Mutating an antibody Fv against an FAD-dependent oxidoreductase

The target is an FAD-dependent pyridine nucleotide-disulfide oxidoreductase from Actinomycetes, or possibly one domain of it.

Target sequence: MKGQPMVSETHVRELLESSYEDAHLILEMGQLSVIDGASAEKDESALVVATARELRESHDVAHVNDEELTSIAALLDDRIAKLGA

Starting heavy and light chains, each numbered sequentially: VH: DVQLQESGPSLVKPSQTLSLTCSVTGDGGVLTFRSWIRKFPGNRLEYMGFVNYKRPSKYNPSLKSRISITRDTSKNQYYLDLNSVTTEDTATYYCANDPFDYWGQGTLVTVSA VL: DIVLTQSPATLSVTPGNSVSLSCRASQSAGMYFHWYQQKSHESPRLLIKYASYKESGIPSRFSGSGSGTDFTLSINSVETEDFGMYFCQQSNQFPDTFGGGTKLEIK

Backbone model:
């Protein structure tokens, strides 16, 4: 069963607009954050939820509106639930 | 763009293991959940399970210990093994991203003596 | 498992008319509910995700609505390319489950 939403449009926007070449959205100790890919690979306790590259490949990020950001956030919540289930 | 392609035998005998490969091409990330779904004759779809790069695979309880889903990240491939098949496992097998925005073309596997 | 019941099993329509396809869940799926189209000899194609969000590239005549246990896929002014099978799917409770499908056919 899905609980309270964790991922917001703000998280998605931060991920997609990051200056990192391949930003990673990670879950660590119940907290979401956007970090660079090299740091994410070194952090054994971090669970990678998404990368900017992945989202850009599967979405038209040049035309992302609020509705699409909301659907991406829902997708990432879905993913988090499966990672924890 | 991402493409998924199933490959493997089209005919398997009862009691054998059905083994399929999903090959992913394009810029599909290693973080995407890779799933197997099958469609039985009569249009019934069954979600079989998924694999992820960091967490153990998870399987539909209906398949119990018969199923194994694994991946080889270096080849951008993932695999389905279904043990001890019967004629009731005859279906079209699809690999797909999760959520199911990209699907392979599907491969029909017939289980017959 | 959450059981999804689609109705009707077959829906005959003249192109240009509008239709609605129903899917009901045995327990709440929240908004974690999706619609697919599958034409003969093709793979399923995602149309609507999370109850009402249209997938990129899907024509505007498709829309989804509903939440909880009752979900609807609407097709305004059906075109000849729309005939085929439609499946609903829930992802609220593992394992994901699919409805039995609605066949949309020419009247």
């Amino acid at each position: 069963m899905k609980g309270q939403p964790m991922v917001s449009e703000t998280h998605v926007r931060e991920l997609l607009e990051s200056s990192y070449e391949d930003a990673h959205l990670i879950l660590e100790m119940g907290q979401l954050s956007v970090i660079d890919g090299a740091s994410a690979e070194k952090d054994e306790s971090a669970l990678v939820v998404a990368t900017a590259r992945e989202l850009r490949e599967s979405h038209d990020v040049a035309h992302v509106n609020d509705e699409e950001l909301t659907s991406i956030a829902a997708l990432l919540d879905d993913r988090i639930a499966k990672l924890g289930a | 763009d991402v493409q998924l392609q199933e490959s493997g035998p089209s005919l398997v005998k009862p009691s054998q293991t059905l083994s399929l490969t999903c090959s992913v091409t394009g810029d599909g990330g290693v973080l995407t959940f890779r799933s197997w779904i099958r469609k039985f004759p009569g249009n019934r779809l069954e979600y079989m399970g998924f694999v992820n790069y960091k967490r153990p695979s998870k399987y539909n309880p209906s398949l119990k210990s018969r199923i194994s889903i694994t991946r080889d990240t270096s080849k951008n491939q993932y695999y389905l093994d279904l043990n001890s098949v019967t004629t009731e496992d005859t279906a079209t097998y699809y690999c797909a991203n999760d959520p199911f925005d990209y699907w392979g073309q599907g491969t029909l596997v017939t289980v017959s003596a | 498992d959450i059981v999804l019941t689609q109705s009707p099993a077959t829906l005959s329509v003249t192109p240009g008319n509008s239709v609605s396809l129903s899917c009901r869940a045995s327990q709440s799926a929240g908004m974690y509910f999706h619609w697919y189209q599958q034409k003969s000899h093709e793979s399923p194609r995602l149309l609507i995700k999370y109850a009402s969000y249209k997938e990129s590239g899907i024509p505007s005549r498709f829309s989804g609505s509903g939440s909880g246990t009752d979900f609807t896929l609407s097709i305004n002014s059906v075109e000849t390319e729309d005939f085929g099978m439609y499946f609903c799917q829930q992802s609220n409770q593992f394992p994901d489950t699919f409805g039995g499908g609605t066949k949309l056919e020419i009247k």

All structures and outcomes here are computed predictions, untested by experiment.

The first mutant combines heavy G26L/P99G with light D96W. In the starting sequence, heavy G26 grazes target E57, heavy P99 rests on target L75, and light D96 forms a salt bridge with target K82. Predicted binding is greatly reduced, and the Fv can no longer be placed reliably. Losing a charge partner of K82 is a plausible cause, although the three mutations cannot be separated.

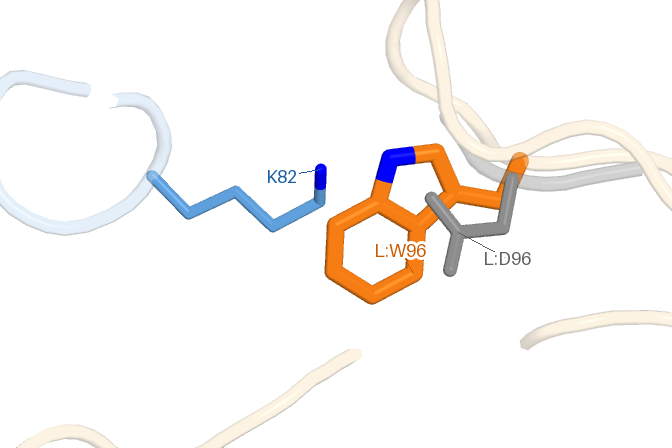
Light D96W beside target K82, with the old side chain gray, the new one orange and the target blue. In every panel, a dashed line is a polar contact in that particular model; the discussion ignores those that don't recur across predictions.

Heavy F33E changes a CDR-H1 ring that lies against target R79, K82 and L83. The modelled interaction gets weaker, with no dependable pose to inspect. Despite its positive charges, this patch probably wants a nonpolar partner for the leucine and the long carbon stems of the arginine and lysine.

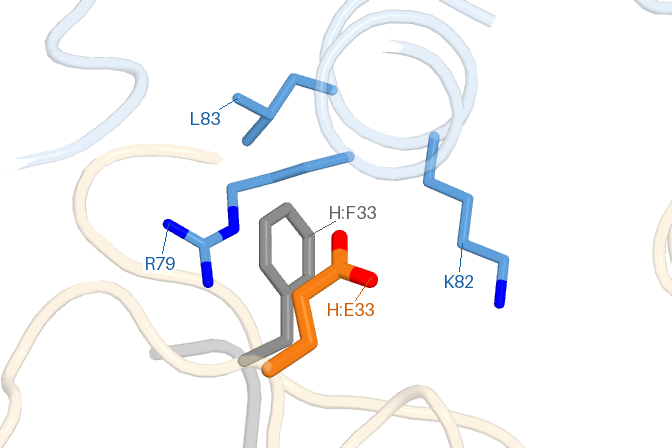
Heavy F33E with target R79, K82 and L83.

Next comes heavy K54R with light Y50Q/S52Q. Heavy K54 hydrogen bonds to the backbone of target A46 and touches L47. Light Y50 covers target A74, L75 and D78, hydrogen bonding to the last, while light S52 has no stable contact. Predicted binding is reduced. The arginine bonds instead to the target backbone at A40, E41 and D43, light Q50 keeps A74 and L75 but loses D78, and light Q52 stays free. Either altered site could be responsible.

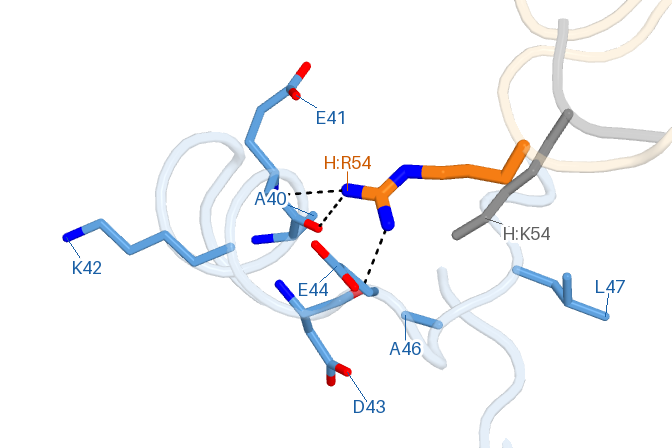
Heavy K54R with target residues including A40, E41, D43, A46 and L47.

Heavy F33I/P99T replaces the ring on target R79, K82 and L83 and the CDR-H3 proline on target L75. The modelled interaction gets stronger, and this mutant becomes the parent sequence. Both new residues keep the old contacts. Heavy T32, F50 and Y53 gain packing against target R79, L83 and L47 respectively, while heavy D98 loses its salt bridge with target K82. Isoleucine preserves the nonpolar character that glutamate removed, and the pair may let the loops settle better, but neither mutation can be credited alone.

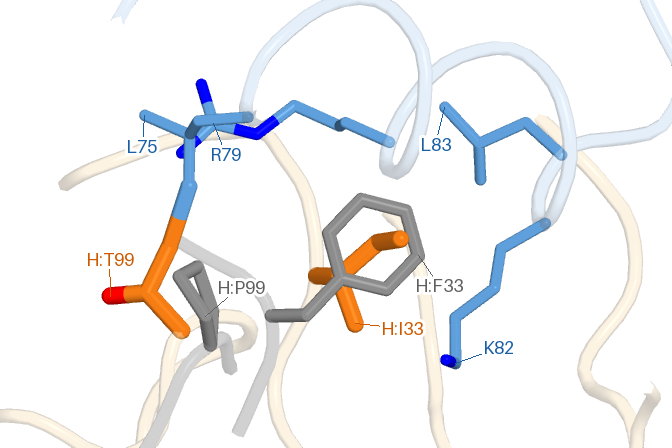
Heavy F33I/P99T with target L75, R79, K82 and L83.

Heavy D98L removes a CDR-H3 aspartate that now pairs with target R79. Predicted binding is reduced. Leucine lies against target D78, R79 and K82, but the salt bridge disappears, as do the packing contacts just gained. Nonpolar contact seems a poor substitute for a short acid among these charged residues.

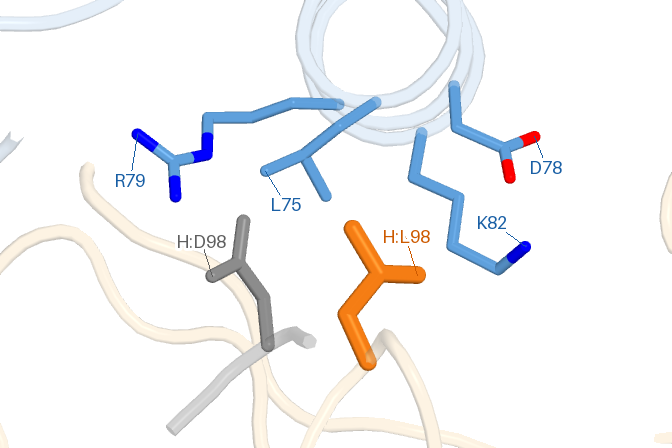
Heavy D98L with target L75, D78, R79 and K82.

In heavy T32E, the residue replaced is a CDR-H1 threonine leaning on target R79. The result is a weaker modelled interaction. The glutamate ends up near target E54 without pairing with R79, so repulsion is the likely reason. A new charge has to suit all of its neighbours.

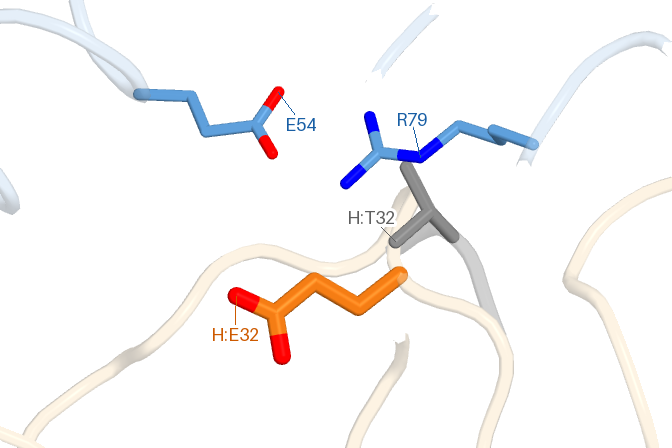
Heavy T32E with target E54 and R79, the old binder superimposed on the new pose.

Heavy G29N is combined with light Y32H/Y53T. Heavy G29 has no lasting contact, light Y32 touches target K2, and light Y53 lies on target E67 and S71. Predicted binding is improved, and all three mutations enter the parent sequence. Light H32 packs against target D78 and hydrogen bonds to it, while light T53 keeps its packing and adds a hydrogen bond to E67. Heavy N29 stays free, though neighbouring V30 now meets target R53 and E54. Smaller hydrogen bond donors may suit this acidic helix, but the individual contributions are unknown.

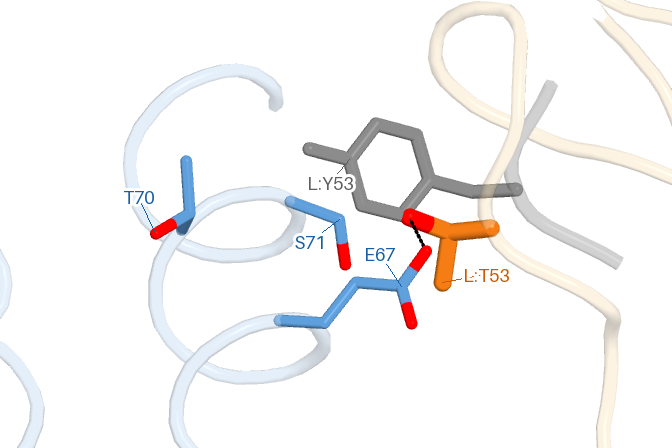
Light Y53T with target E67, T70 and S71.

Light Y50L acts on a CDR-L2 tyrosine that covers target S71, A74 and L75 and hydrogen bonds to D78 and the L75 backbone. The modelled interaction gets stronger, so the mutation is carried forward. Leucine keeps the packing without the hydrogen bonds. Elsewhere, heavy Y47 reaches target K82, and light T53 loses its bond to target E67. A compact nonpolar side chain apparently fits this helix face better, and hydrogen bonds may add little when they merely replace bonds to water.

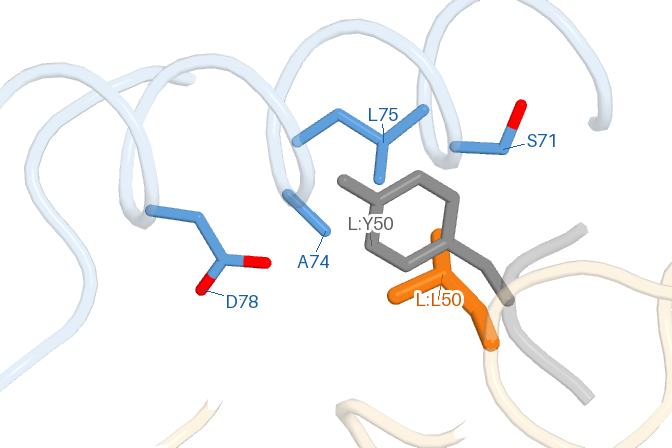
Light Y50L with target S71, A74, L75 and D78.

Heavy V30P alters a CDR-H1 valine now resting on target E54 and E57. Predicted binding is sharply reduced. Proline makes no persistent contact, and heavy D1 and V2 lose their backbone hydrogen bonds to target E57. Because proline restricts the backbone, it may reshape the loop and dislodge the nearby N-terminus.

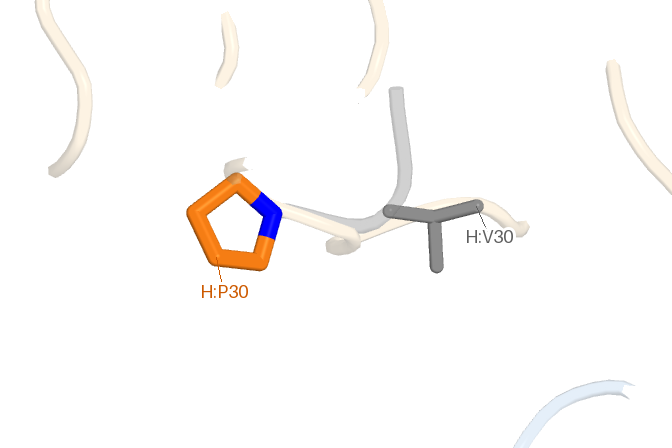
Heavy V30P, with the old binder superimposed on the new pose and no target residue near enough to draw.

Light S91K replaces a CDR-L3 serine that hydrogen bonds to target D78. The modelled interaction gets far weaker, and no trustworthy pose emerges. A lysine could in principle pair with the aspartate, but the serine already sits within bonding distance of it. There is probably no room for a much longer side chain, however suitable its charge.

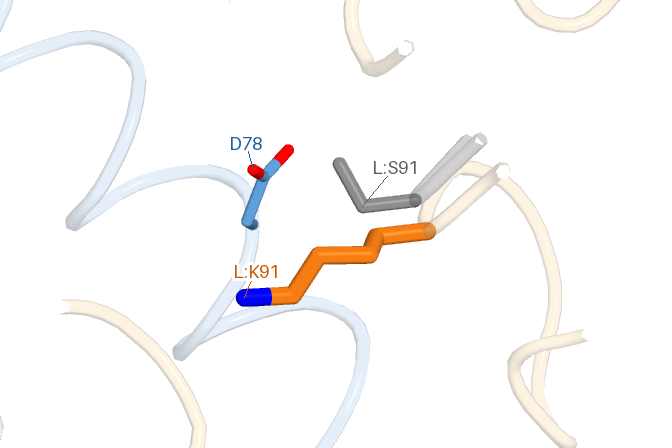
Light S91K with target D78.

Heavy G28T with light L50Y changes a glycine that has no regular target partner and the leucine on target S71, A74 and L75. Predicted binding is much reduced. Tyrosine recovers its hydrogen bonds, but the pose shifts and the heavy N-terminus loses its bonds to target E57. The reversal fits the earlier preference for leucine, and losing a flexible glycine may add to the cost.

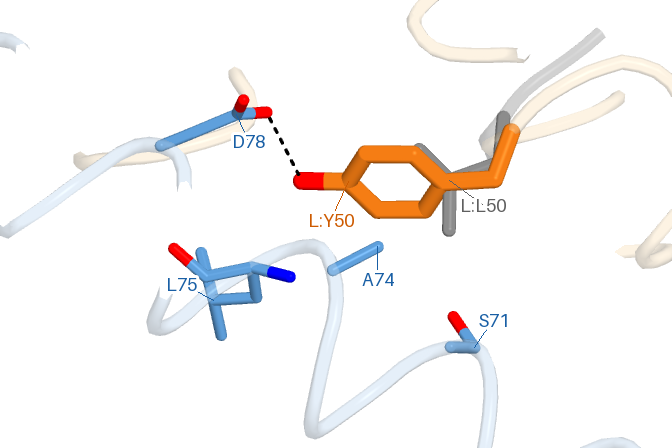
Light L50Y with target S71, A74, L75 and D78.

Light S91T returns to the serine that bonds to target D78. Predicted binding is essentially unchanged, and the parent sequence keeps serine. Threonine preserves the bond to D78 and adds one from its backbone to target K2, while heavy V30 slips off target E57. Set beside the lysine mutant, this suggests that the position suits a small hydroxyl side chain and tolerates an extra methyl group.

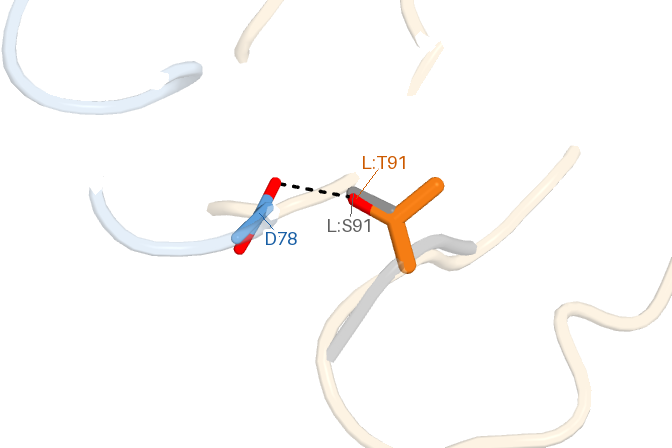
Light S91T with target D78.

Heavy D98E lengthens the acid that pairs with target R79 and lies near target E54. Here the modelled interaction gets weaker. Glutamate keeps both the salt bridge and the nearby like charge, so its own contacts do not explain the result. Elsewhere, heavy N29 and L31 reach target E54 and V48 respectively, and the heavy N-terminus leaves target E57. The extra methylene may force the surrounding loops to adjust.

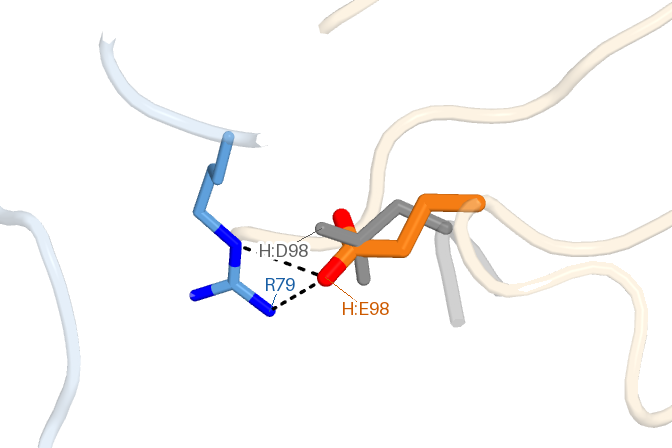
Heavy D98E with target R79.

Another mutant joins heavy V30P to light L50Y/N92F. In the parent sequence, heavy V30 lies on target E54 and E57, light L50 covers target S71, A74 and L75, and light N92 only brushes target K2. Predicted binding is reduced. Neither proline nor phenylalanine finds a lasting partner, tyrosine again bonds to target D78 and the L75 backbone, and the heavy N-terminus lets go of target E57. The loss is milder than with heavy V30P alone, perhaps because heavy Y53 gains contacts with target L47 and V48. The effects of mutations need not simply add up.

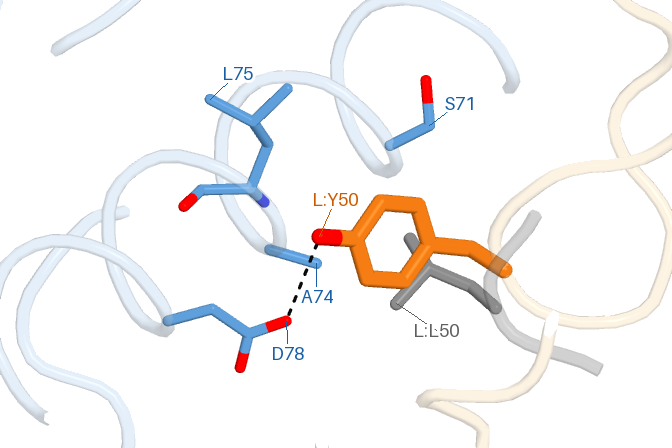
Light L50Y with target S71, A74, L75 and D78.

Heavy V30P/K54L/D98E changes the valine on target E54 and E57, the CDR-H2 lysine that now bonds to the target backbone at A40, D43 and A46, and the aspartate paired with target R79. A much weaker modelled interaction follows, along with a shifted pose. Proline is out of steady contact and leucine only skims target V48, although glutamate keeps the salt bridge. Heavy V30P and D98E are each unfavourable alone, so this mutant says little about the leucine itself.

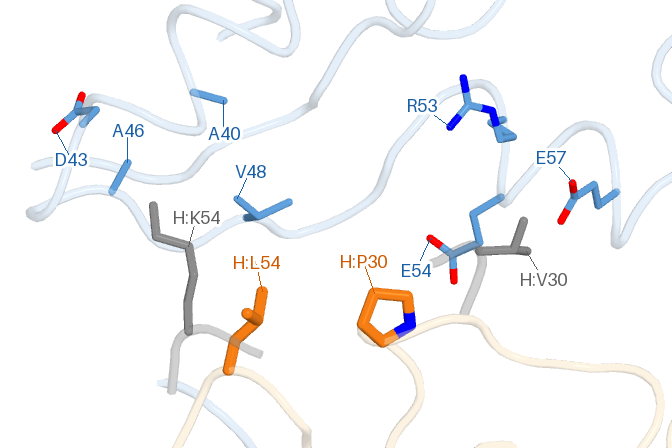
Heavy V30P/K54L with target A40, D43, A46, V48, R53, E54 and E57.

Heavy F50W/N52K comes with light H32R. Heavy F50 sits against target K82 and L83, heavy N52 touches target L83, and light H32 lies on target A74 and D78 while hydrogen bonding to the latter. Predicted binding is greatly reduced, and the position of the Fv becomes uncertain. Each mutation enlarges a side chain already in contact, so crowding is plausible, as is repulsion between the new positive charges and target R79 or K82. No single mutation can be blamed.

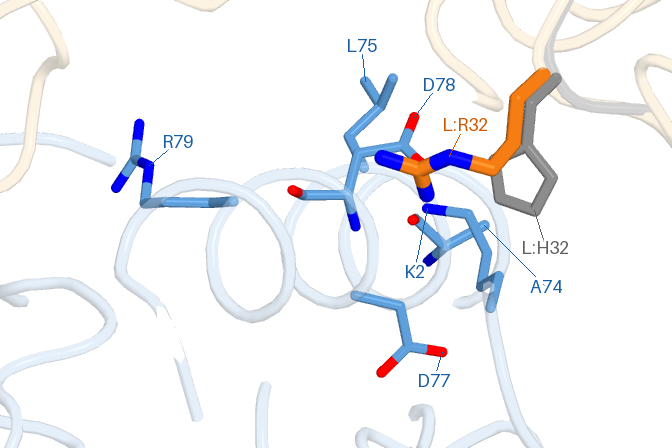
Light H32R with target residues including K2, A74, D78 and R79, the mutant superimposed on the pose of the parent sequence.

In heavy K54L/K58N, one lysine is the partner of the target backbone at A40, D43 and A46, and the other makes only glancing contact with target A81 and K82. The modelled interaction gets weaker. Leucine settles on target V48 and asparagine bonds to the backbone of target K82, while heavy T32 and R55 lose their bonds to target R79 and L83 respectively. The likeliest cost is the amino group of heavy K54, which can donate hydrogen bonds to backbone carbonyls as a leucine side chain cannot, though this mutation is not tested alone.

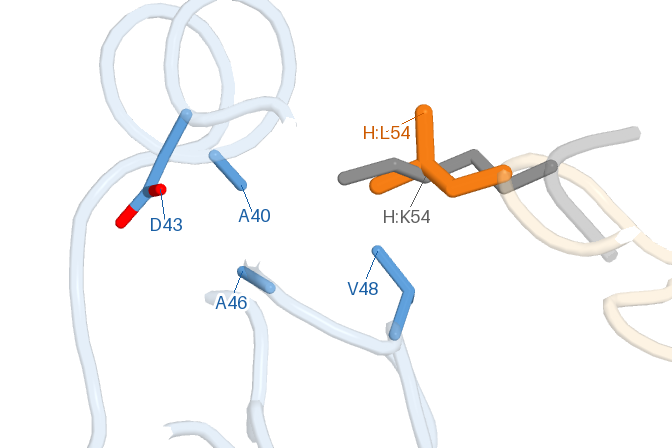
Heavy K54L with target A40, D43, A46 and V48.

Heavy T32P replaces a threonine that by now bonds to target E54 through both backbone and side chain, and also bonds to and leans on target R79. Predicted binding is reduced. Proline keeps only the packing against R79, and heavy D1, V2 and V30 lose contacts with target E57. With neither a backbone NH nor a hydroxyl, proline cannot donate the hydrogen bonds that threonine does, which probably accounts for the loss.

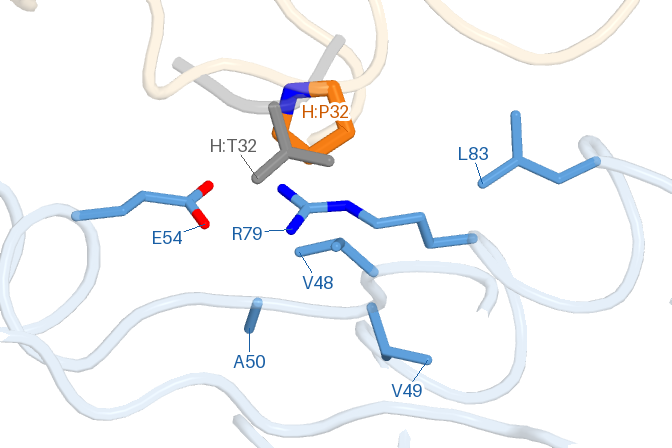
Heavy T32P with target residues including V48, E54, R79 and L83.

The best design overall is the parent sequence carrying heavy G29N/F33I/P99T and light Y32H/Y50L/Y53T. Its predicted binding is greatly improved over the start, and its interface is modelled with confidence.

Final heavy and light chains: VH: DVQLQESGPSLVKPSQTLSLTCSVTGDGNVLTIRSWIRKFPGNRLEYMGFVNYKRPSKYNPSLKSRISITRDTSKNQYYLDLNSVTTEDTATYYCANDTFDYWGQGTLVTVSA VL: DIVLTQSPATLSVTPGNSVSLSCRASQSAGMHFHWYQQKSHESPRLLIKLASTKESGIPSRFSGSGSGTDFTLSINSVETEDFGMYFCQQSNQFPDTFGGGTKLEIK

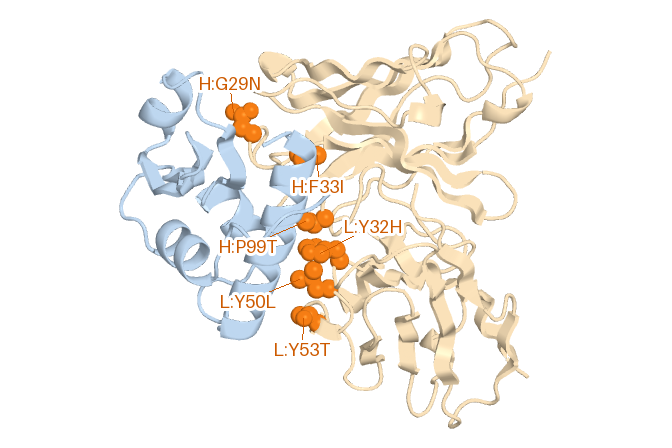
The whole final complex, with the target pale blue, the Fv pale orange and the side chains that differ from the start as orange spheres.

The predictions favor a binder that covers the target helix from S71 to L83 with moderately sized nonpolar side chains and short polar ones. Leucine at light 50 suits target S71, A74 and L75 better than tyrosine does. Heavy I33 and F50 supply nonpolar surface for target K82 and L83, and heavy T99 rests on target L75. Target D78 takes hydrogen bonds from light H32 and from a serine or threonine at light 91. Target R79 and K82 pair with heavy D98 and light D96 respectively, and at heavy 98 aspartate is preferred to both glutamate and leucine. Of the mutations kept, only light Y50L is shown to help on its own.

Beside that helix, the predictions favor keeping heavy V30 and T32 against target E54, the heavy N-terminus on target E57, and probably lysine at heavy 54 for the target backbone at A40, D43 and A46. They disfavor proline at heavy 30 or 32, glutamate at heavy 32 or 33, and a long side chain at light 91. Against this target, a nearby opposite charge or an extra hydrogen bond appears to count for less than a side chain that fits the space and leaves its neighbours in place.